Mutations in a minibinder against a Saprospiraceae ribonuclease H-like protein

The target was the ribonuclease H-like domain-containing protein from Saprospiraceae bacterium.

Target sequence: MTLYLDAEWTLDQNIFLLGYAFADGRTGALYGPKLTKKNFIALVEGVQYIIIYGPDIAYLEKHFDISLKETFICIHALRLFRQVLPGLNSYKLAYIEQLYAVGRQKRKYKTSVFTIWRDWADKDKRRHVIQYNTEDVVNLRKLFRIICSRYQITDEQILSCRLI

Starting binder sequence: GKYDNFTQEEVAQKVAELIEKGLKADKDPEVRKLKIEEIKVEDGKATYRFSNGKEVTIEFLSDVTAQDLIDAKELNVVPLDEKDLQ

Folding the sequences together gives this model.
Amino acid sequence: MTLYLDAEWTLDQNIFLLGYAFADGRTGALYGPKLTKKNFIALVEGVQYIIIYGPDIAYLEKHFDISLKETFICIHALRLFRQVLPGLNSYKLAYIEQLYAVGRQKRKYKTSVFTIWRDWADKDKRRHVIQYNTEDVVNLRKLFRIICSRYQITDEQILSCRLI
Amino acid sequence: GKYDNFTQEEVAQKVAELIEKGLKADKDPEVRKLKIEEIKVEDGKATYRFSNGKEVTIEFLSDVTAQDLIDAKELNVVPLDEKDLQ
Repeated sequence: MTLYLDAEWTLDQNIFLLGYAFADGRTGALYGPKLTKKNFIALVEGVQYIIIYGPDIAYLEKHFDISLKETFICIHALRLFRQVLPGLNSYKLAYIEQLYAVGRQKRKYKTSVFTIWRDWADKDKRRHVIQYNTEDVVNLRKLFRIICSRYQITDEQILSCRLI
Repeated sequence: GKYDNFTQEEVAQKVAELIEKGLKADKDPEVRKLKIEEIKVEDGKATYRFSNGKEVTIEFLSDVTAQDLIDAKELNVVPLDEKDLQ
């Protein structure tokens, strides 16, 4: 089973929201009282591959005091996209979405993480941050599949971006 | 990567430049006024003191490369420029 993750964190690297998308189409988020080690361990049960677009694995390992890189095949999709799509003007996920016609509704947060932090602190706007985070992880799953299929990316190329 | 030979002080300075670039692009004028007044790199951490008196500490984790950290800040705090859409 392949699992896609997208965390949101504070400037000082504290995770407050973890969006997830499974290869089988299941999606959701852990936040607030549900963002626990117990729930994370349950989430990753039966997973082989974890795909992320940044330092999410290191921050999760610190946040939960666990080892992920030894148990799971953790793939740094940003490094992979830099290899297979060299010379882009941007590697922001929102930019690559436009290149492959992947839709996005929550464009507000692609402009600044400070907007994300401000809205997360506001109980009436928090749901919009969750929707954005869900779009990010769902679109990471879509783009990873599209790019790997379109360019016939081999397992060896994927594994060259494994975190050790 | 490009940043493999950067010291922690050099990485902290690059991160500060990216943070201020993101602050200057914010729609809130009170956020745009914020400056980083001091950077203290000590014990594998960079502490940033802002002009409003707040401090933020970023830890240099051994399994996050300088390139990965700088990429994350570029992607997260710097808004997408309209020129990058062309």

Every structure and every statement about binding here is a prediction from a modeled interface, not a measurement.

The first candidate carried p.Gln13Glu in the binder's first helix, where the glutamine had no stable contact with the target. The mutation was expected to hurt badly and was dropped. The glutamate found no partner either, but the binder shifted: its Lys73 lost a hydrogen bond to the target's Leu11 backbone, and its Leu75 lost packing against target Leu78 and a backbone bond to Lys92. No local contact explained the shift.

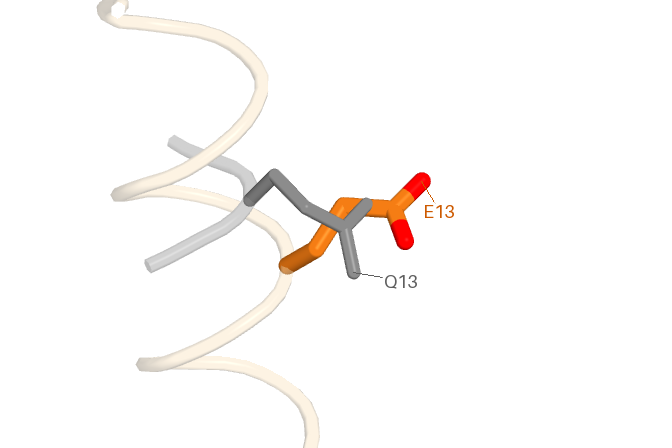
Binder mutation p.Gln13Glu, with the old side chain gray and the new one orange; target residues, blue in these close-ups, are too distant to appear here. In every panel, a dashed line is a polar contact in that particular model; a bond that most other predictions lack is treated as absent in the text.

Binder Asp26, a loop residue salt-bridged to the target's Arg118, was lengthened by p.Asp26Glu. This was computed to be strongly unfavorable, and the starting design remained the current lead. The complex could not be modeled reliably, so the cause was uncertain.

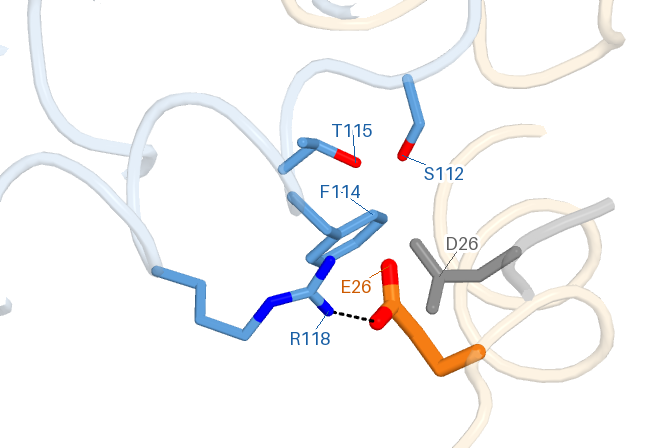
Binder mutation p.Asp26Glu with target Ser112, Phe114, Thr115 and Arg118.

In the binder's third strand, p.Ile58Trp replaced a residue that only grazed target Leu11 and Gln13. It was expected to help, and the candidate became the current lead. The tryptophan lay against the target's Gln13, plausibly because its broad ring reached farther. Elsewhere, hydrogen bonds from binder Lys73 and Asn76 to the backbones of target Leu11 and Val113, respectively, were lost.

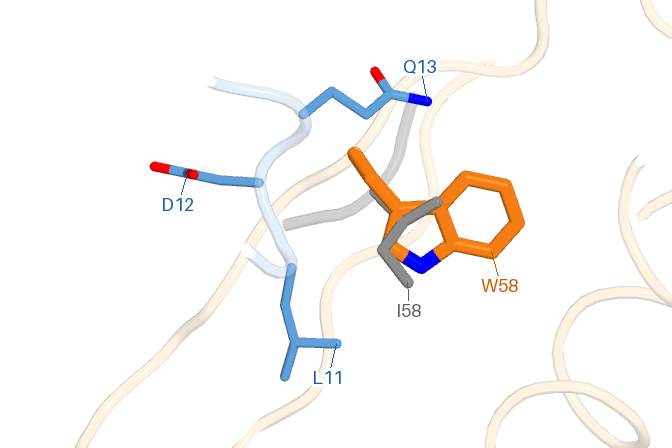
Binder mutation p.Ile58Trp with target Leu11, Asp12 and Gln13.

The mutation p.Leu61Ala trimmed a binder loop residue that rested on Ala58 and Tyr59 in a target helix. The computed effect was very unfavorable, so leucine was kept. No dependable binding arrangement emerged, but a methyl group was probably too small to cover that hydrophobic patch.

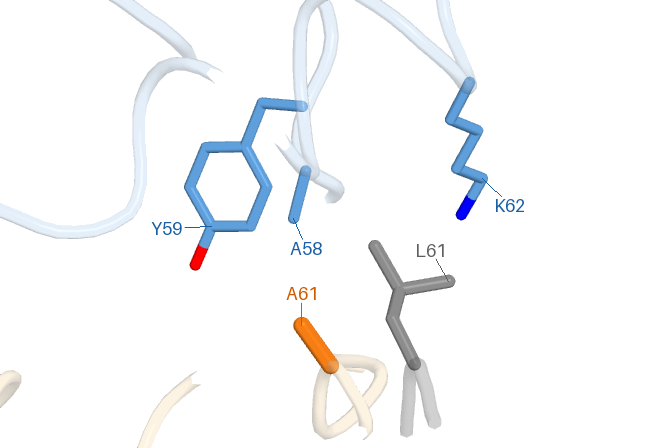
Binder mutation p.Leu61Ala with target Ala58, Tyr59 and Lys62.

Leu23, in the binder's first helix, leaned on the target's Phe114. The candidate with p.Leu23Met was computed to be neutral and was set aside. Methionine met the same ring, suggesting that a more flexible hydrophobic side chain could do the same job.

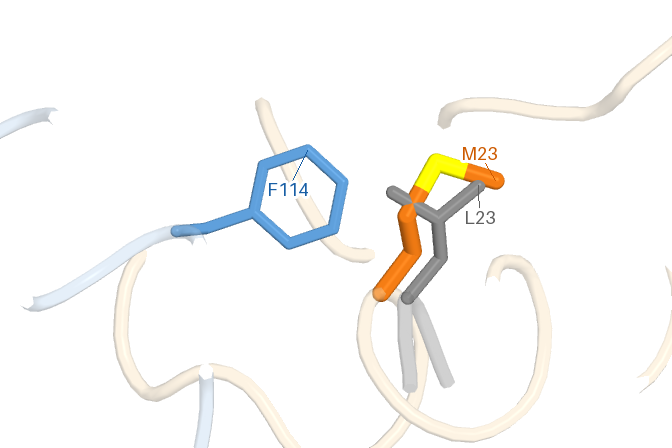
Binder mutation p.Leu23Met with target Phe114.

Next came p.Leu80Ile in the binder's tail, where leucine sat against target Lys92. It was expected neither to help nor to hurt, and the current lead stood. Isoleucine touched both Lys92 and Tyr95. Binder Asn76 regained its backbone bond with target Val113, while binder Asp26 lost a hydrogen bond to target Ser112, so gains and losses may have canceled.

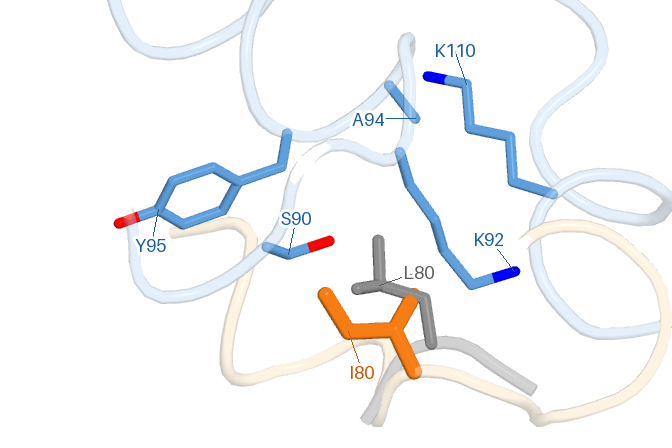
Binder mutation p.Leu80Ile with target Ser90, Lys92, Ala94, Tyr95 and Lys110.

Val31, in the binder's second helix, only brushed the target's Arg118. Its mutation, p.Val31Thr, was computed to be favorable and was carried forward. Threonine is about the size of valine but has a hydroxyl, and it hydrogen-bonded to Arg118, the likely source of the gain. Here too, binder Asn76 recovered its bond with Val113 and binder Asp26 let go of Ser112.

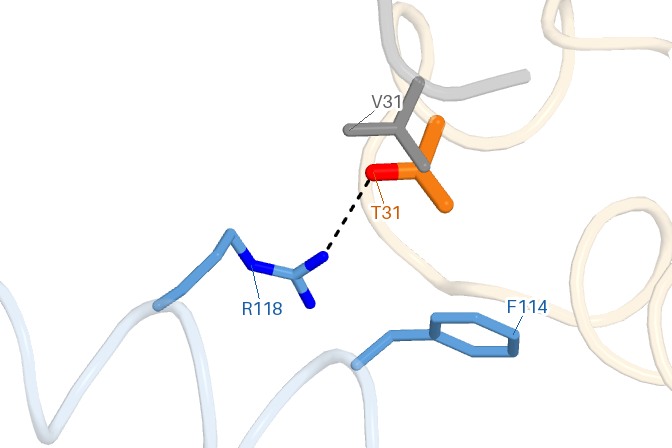
Binder mutation p.Val31Thr with target Phe114 and Arg118.

By now Lys73, in the binder's third helix, had only glancing contact with target Leu11. The mutation p.Lys73Ile was expected to help and joined Trp58 and Thr31 in the current lead. Isoleucine settled against the target's Trp9, whose ring probably suited a hydrocarbon neighbor better than a charged one. Binder Asn76 also reached Trp9 and binder Asp26 met target Phe114, while binder Phe50 and Leu85 lost their packing with target Leu11 and Gln98, respectively.

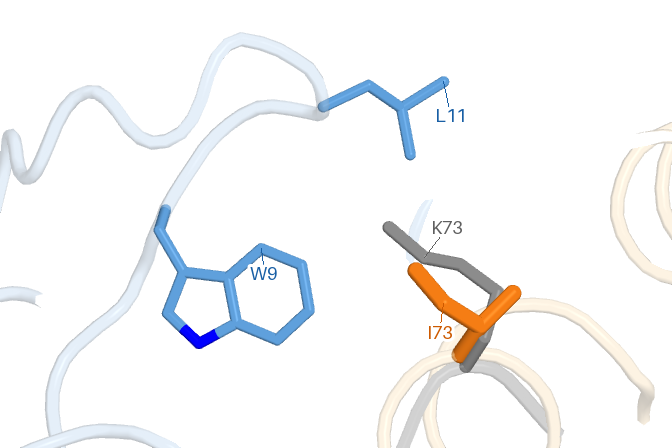
Binder mutation p.Lys73Ile with target Trp9 and Leu11.

Binder Leu23, still against target Phe114, was varied again with p.Leu23Ile. The computed effect was negligible, and leucine stayed. Isoleucine kept the contact, and binder Thr31 also reached the ring. Phe114 seemed indifferent to the exact shape of a medium-sized hydrophobic partner.

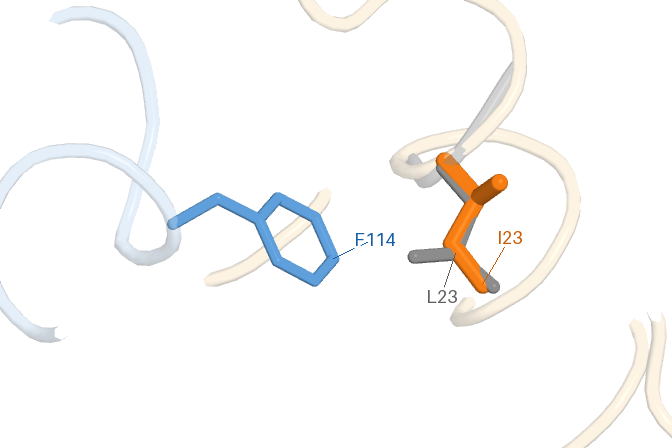
Binder mutation p.Leu23Ile with target Phe114.

The mutation p.Asp26Glu returned on the current lead, where the binder's aspartate touched target Phe114 as well as pairing with Arg118. This time it was expected to make little difference, and it was not adopted. Glutamate kept both interactions and hydrogen-bonded to target Ser112, while binder Val77 met target Val113. The mutations acquired since the start may have steadied the complex enough to tolerate the longer acid.

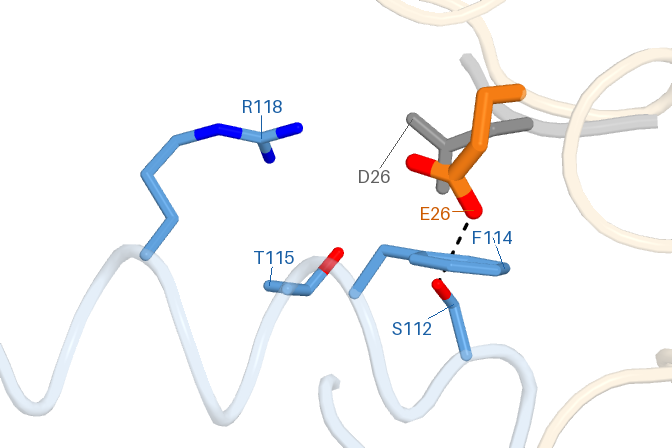
Binder mutation p.Asp26Glu with target Ser112, Phe114, Thr115 and Arg118.

In the same binder loop, Asp28 lay against target Arg118 without forming a salt bridge. Removing its charge with p.Asp28Gln was computed to be neutral, leaving the current lead unchanged. Glutamine kept the contact, which apparently did not depend on a negative charge.

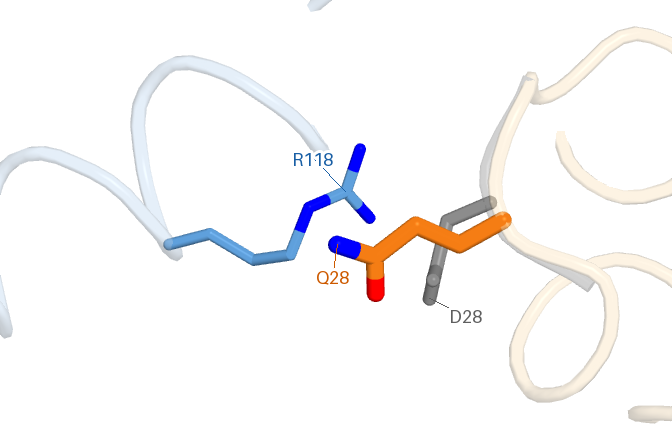
Binder mutation p.Asp28Gln with target Arg118.

Another candidate, p.Asp28Asn, gave that neighbor of the target's Arg118 an amide of nearly the aspartate's size. No real change in binding was expected, and aspartate was retained. Asparagine also rested on the arginine, suggesting that neither charge nor a small difference in length mattered much here.

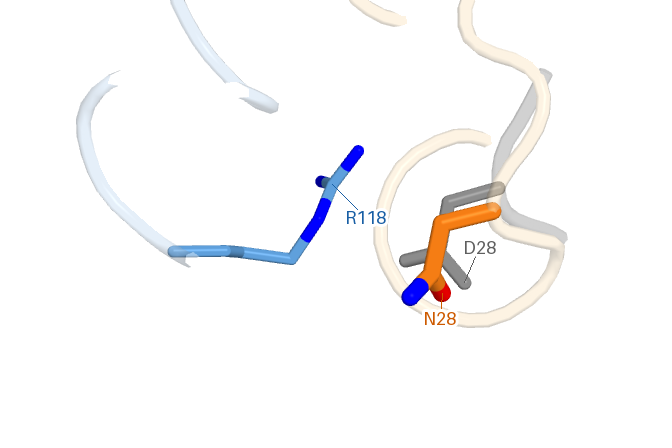
Binder mutation p.Asp28Asn with target Arg118.

With p.Leu61Trp, the binder residue covering target Ala58 and Tyr59 was enlarged. The mutation was expected to hurt and was discarded. Tryptophan kept those contacts and added target Lys62, while binder Asp26 and Thr31 gained contacts with target Ser112 and Phe114, respectively. The added contacts did not explain the decline; the bulky ring may have fitted the patch less well.

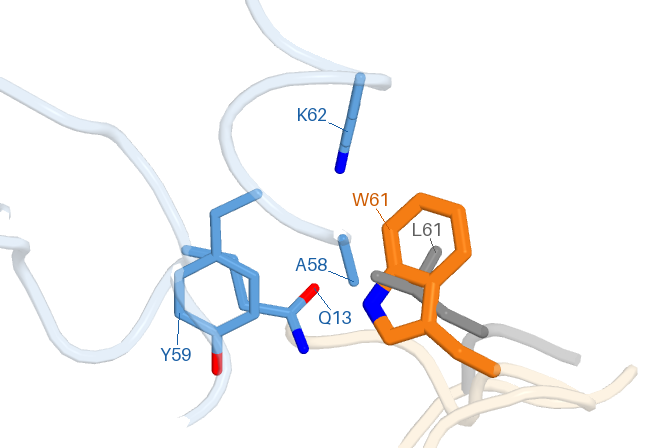
Binder mutation p.Leu61Trp with target Gln13, Ala58, Tyr59 and Lys62.

The reversion p.Trp58Ile removed the binder ring that lay on target Gln13. It was computed to be about neutral, and tryptophan stayed. Isoleucine again only skimmed Leu11 and Gln13. Binder Asp26 bonded to target Ser112 and binder Thr31 met target Phe114, while binder Leu75 lost target Tyr91. The tryptophan's earlier advantage seemed to have faded once Thr31 and Ile73 were present.

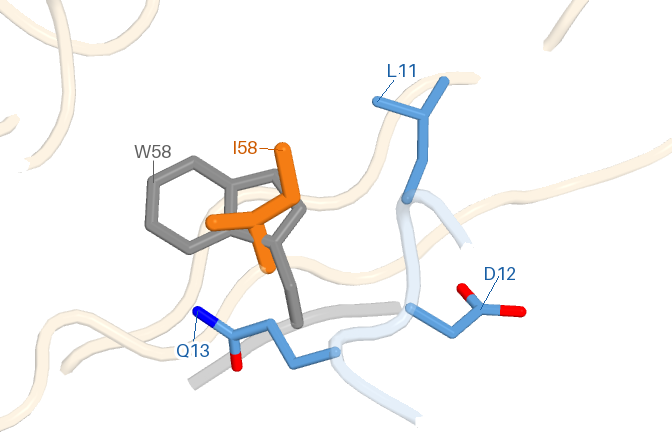
Binder mutation p.Trp58Ile with target Leu11, Asp12 and Gln13.

The binder's Leu61, against target Ala58 and Tyr59, was then swapped for its isomer by p.Leu61Ile. Neither help nor harm was expected, so the current lead held. Isoleucine touched the same residues. Together with the alanine and tryptophan results, this suggested that the patch preferred a medium-sized aliphatic side chain, with branching less important than size.

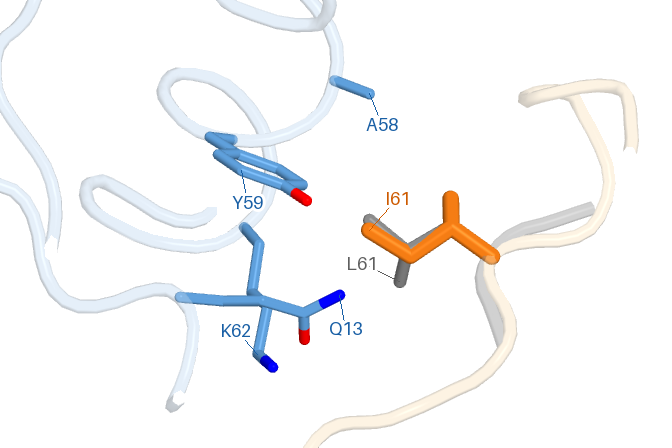
Binder mutation p.Leu61Ile with target Gln13, Ala58, Tyr59 and Lys62.

The mutation p.Leu80Ile was repeated with the binder's leucine now touching both Lys92 and Tyr95 of the target. Again it was computed to be neutral and was not kept. Isoleucine held those contacts and added target Ser90. Either isomer seemed adequate against the tyrosine ring and the lysine's hydrocarbon stem.

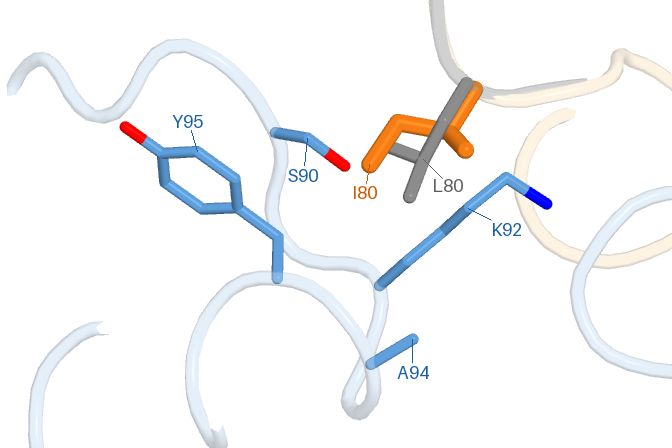
Binder mutation p.Leu80Ile with target Ser90, Lys92, Ala94 and Tyr95.

Near the binder's C-terminus, p.Leu85Val shortened a residue that made only faint contact with target Gln98 and Thr111. It was expected to have little effect, and leucine remained. Valine just reached Gln98, and so peripheral a side chain probably had little to lose.

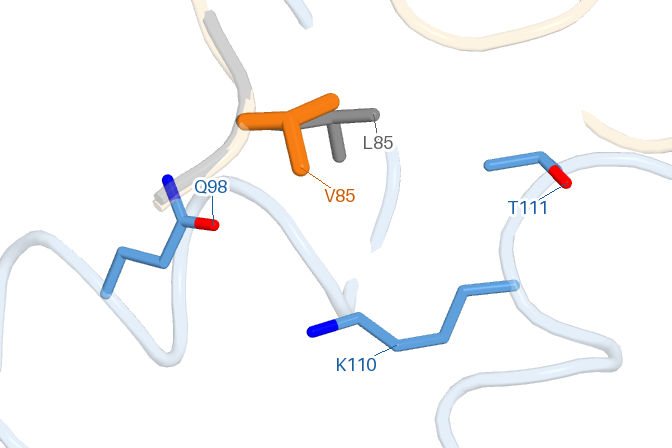
Binder mutation p.Leu85Val with target Gln98, Lys110 and Thr111.

The best design overall combined p.Val31Thr, p.Ile58Trp and p.Lys73Ile. Together they were computed to be far more favorable than the start, with a confidently modeled interface.

Final binder sequence: GKYDNFTQEEVAQKVAELIEKGLKADKDPETRKLKIEEIKVEDGKATYRFSNGKEVTWEFLSDVTAQDLIDAIELNVVPLDEKDLQ

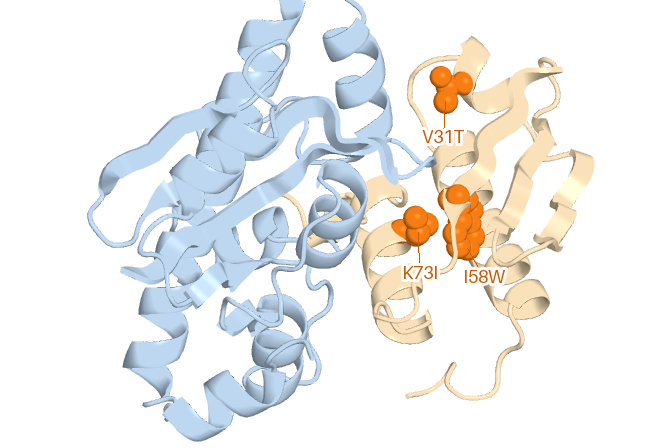
The whole final complex, with the target pale blue, the binder pale orange and the side chains that differ from the start as orange spheres.

Against this target, the predictions favored medium-sized hydrophobic side chains on its aromatic residues: isoleucine at binder position 73 for Trp9, leucine or isoleucine at 61 for Ala58 and Tyr59, leucine, isoleucine or methionine at 23 for Phe114, and leucine or isoleucine at 80 for Lys92 and Tyr95. Target Arg118 was well served by an acid at binder position 26 and a threonine hydroxyl at 31. Tryptophan at 58, against target Gln13, was favorable at first but later dispensable, and the changes tried at binder positions 28 and 85 were tolerated.

The final model also included salt bridges from binder Glu59, Asp63, Asp68 and Asp71 to target Lys62, Lys69, Arg79 and Arg82, respectively, and binder Leu75 against target Leu78, Tyr91 and Lys92, though none of these positions was varied. The predictions argued against a very small or very bulky residue at binder position 61 and against glutamate at binder position 13. Aspartate was the safer acid at 26, where glutamate was tolerated only in the improved design.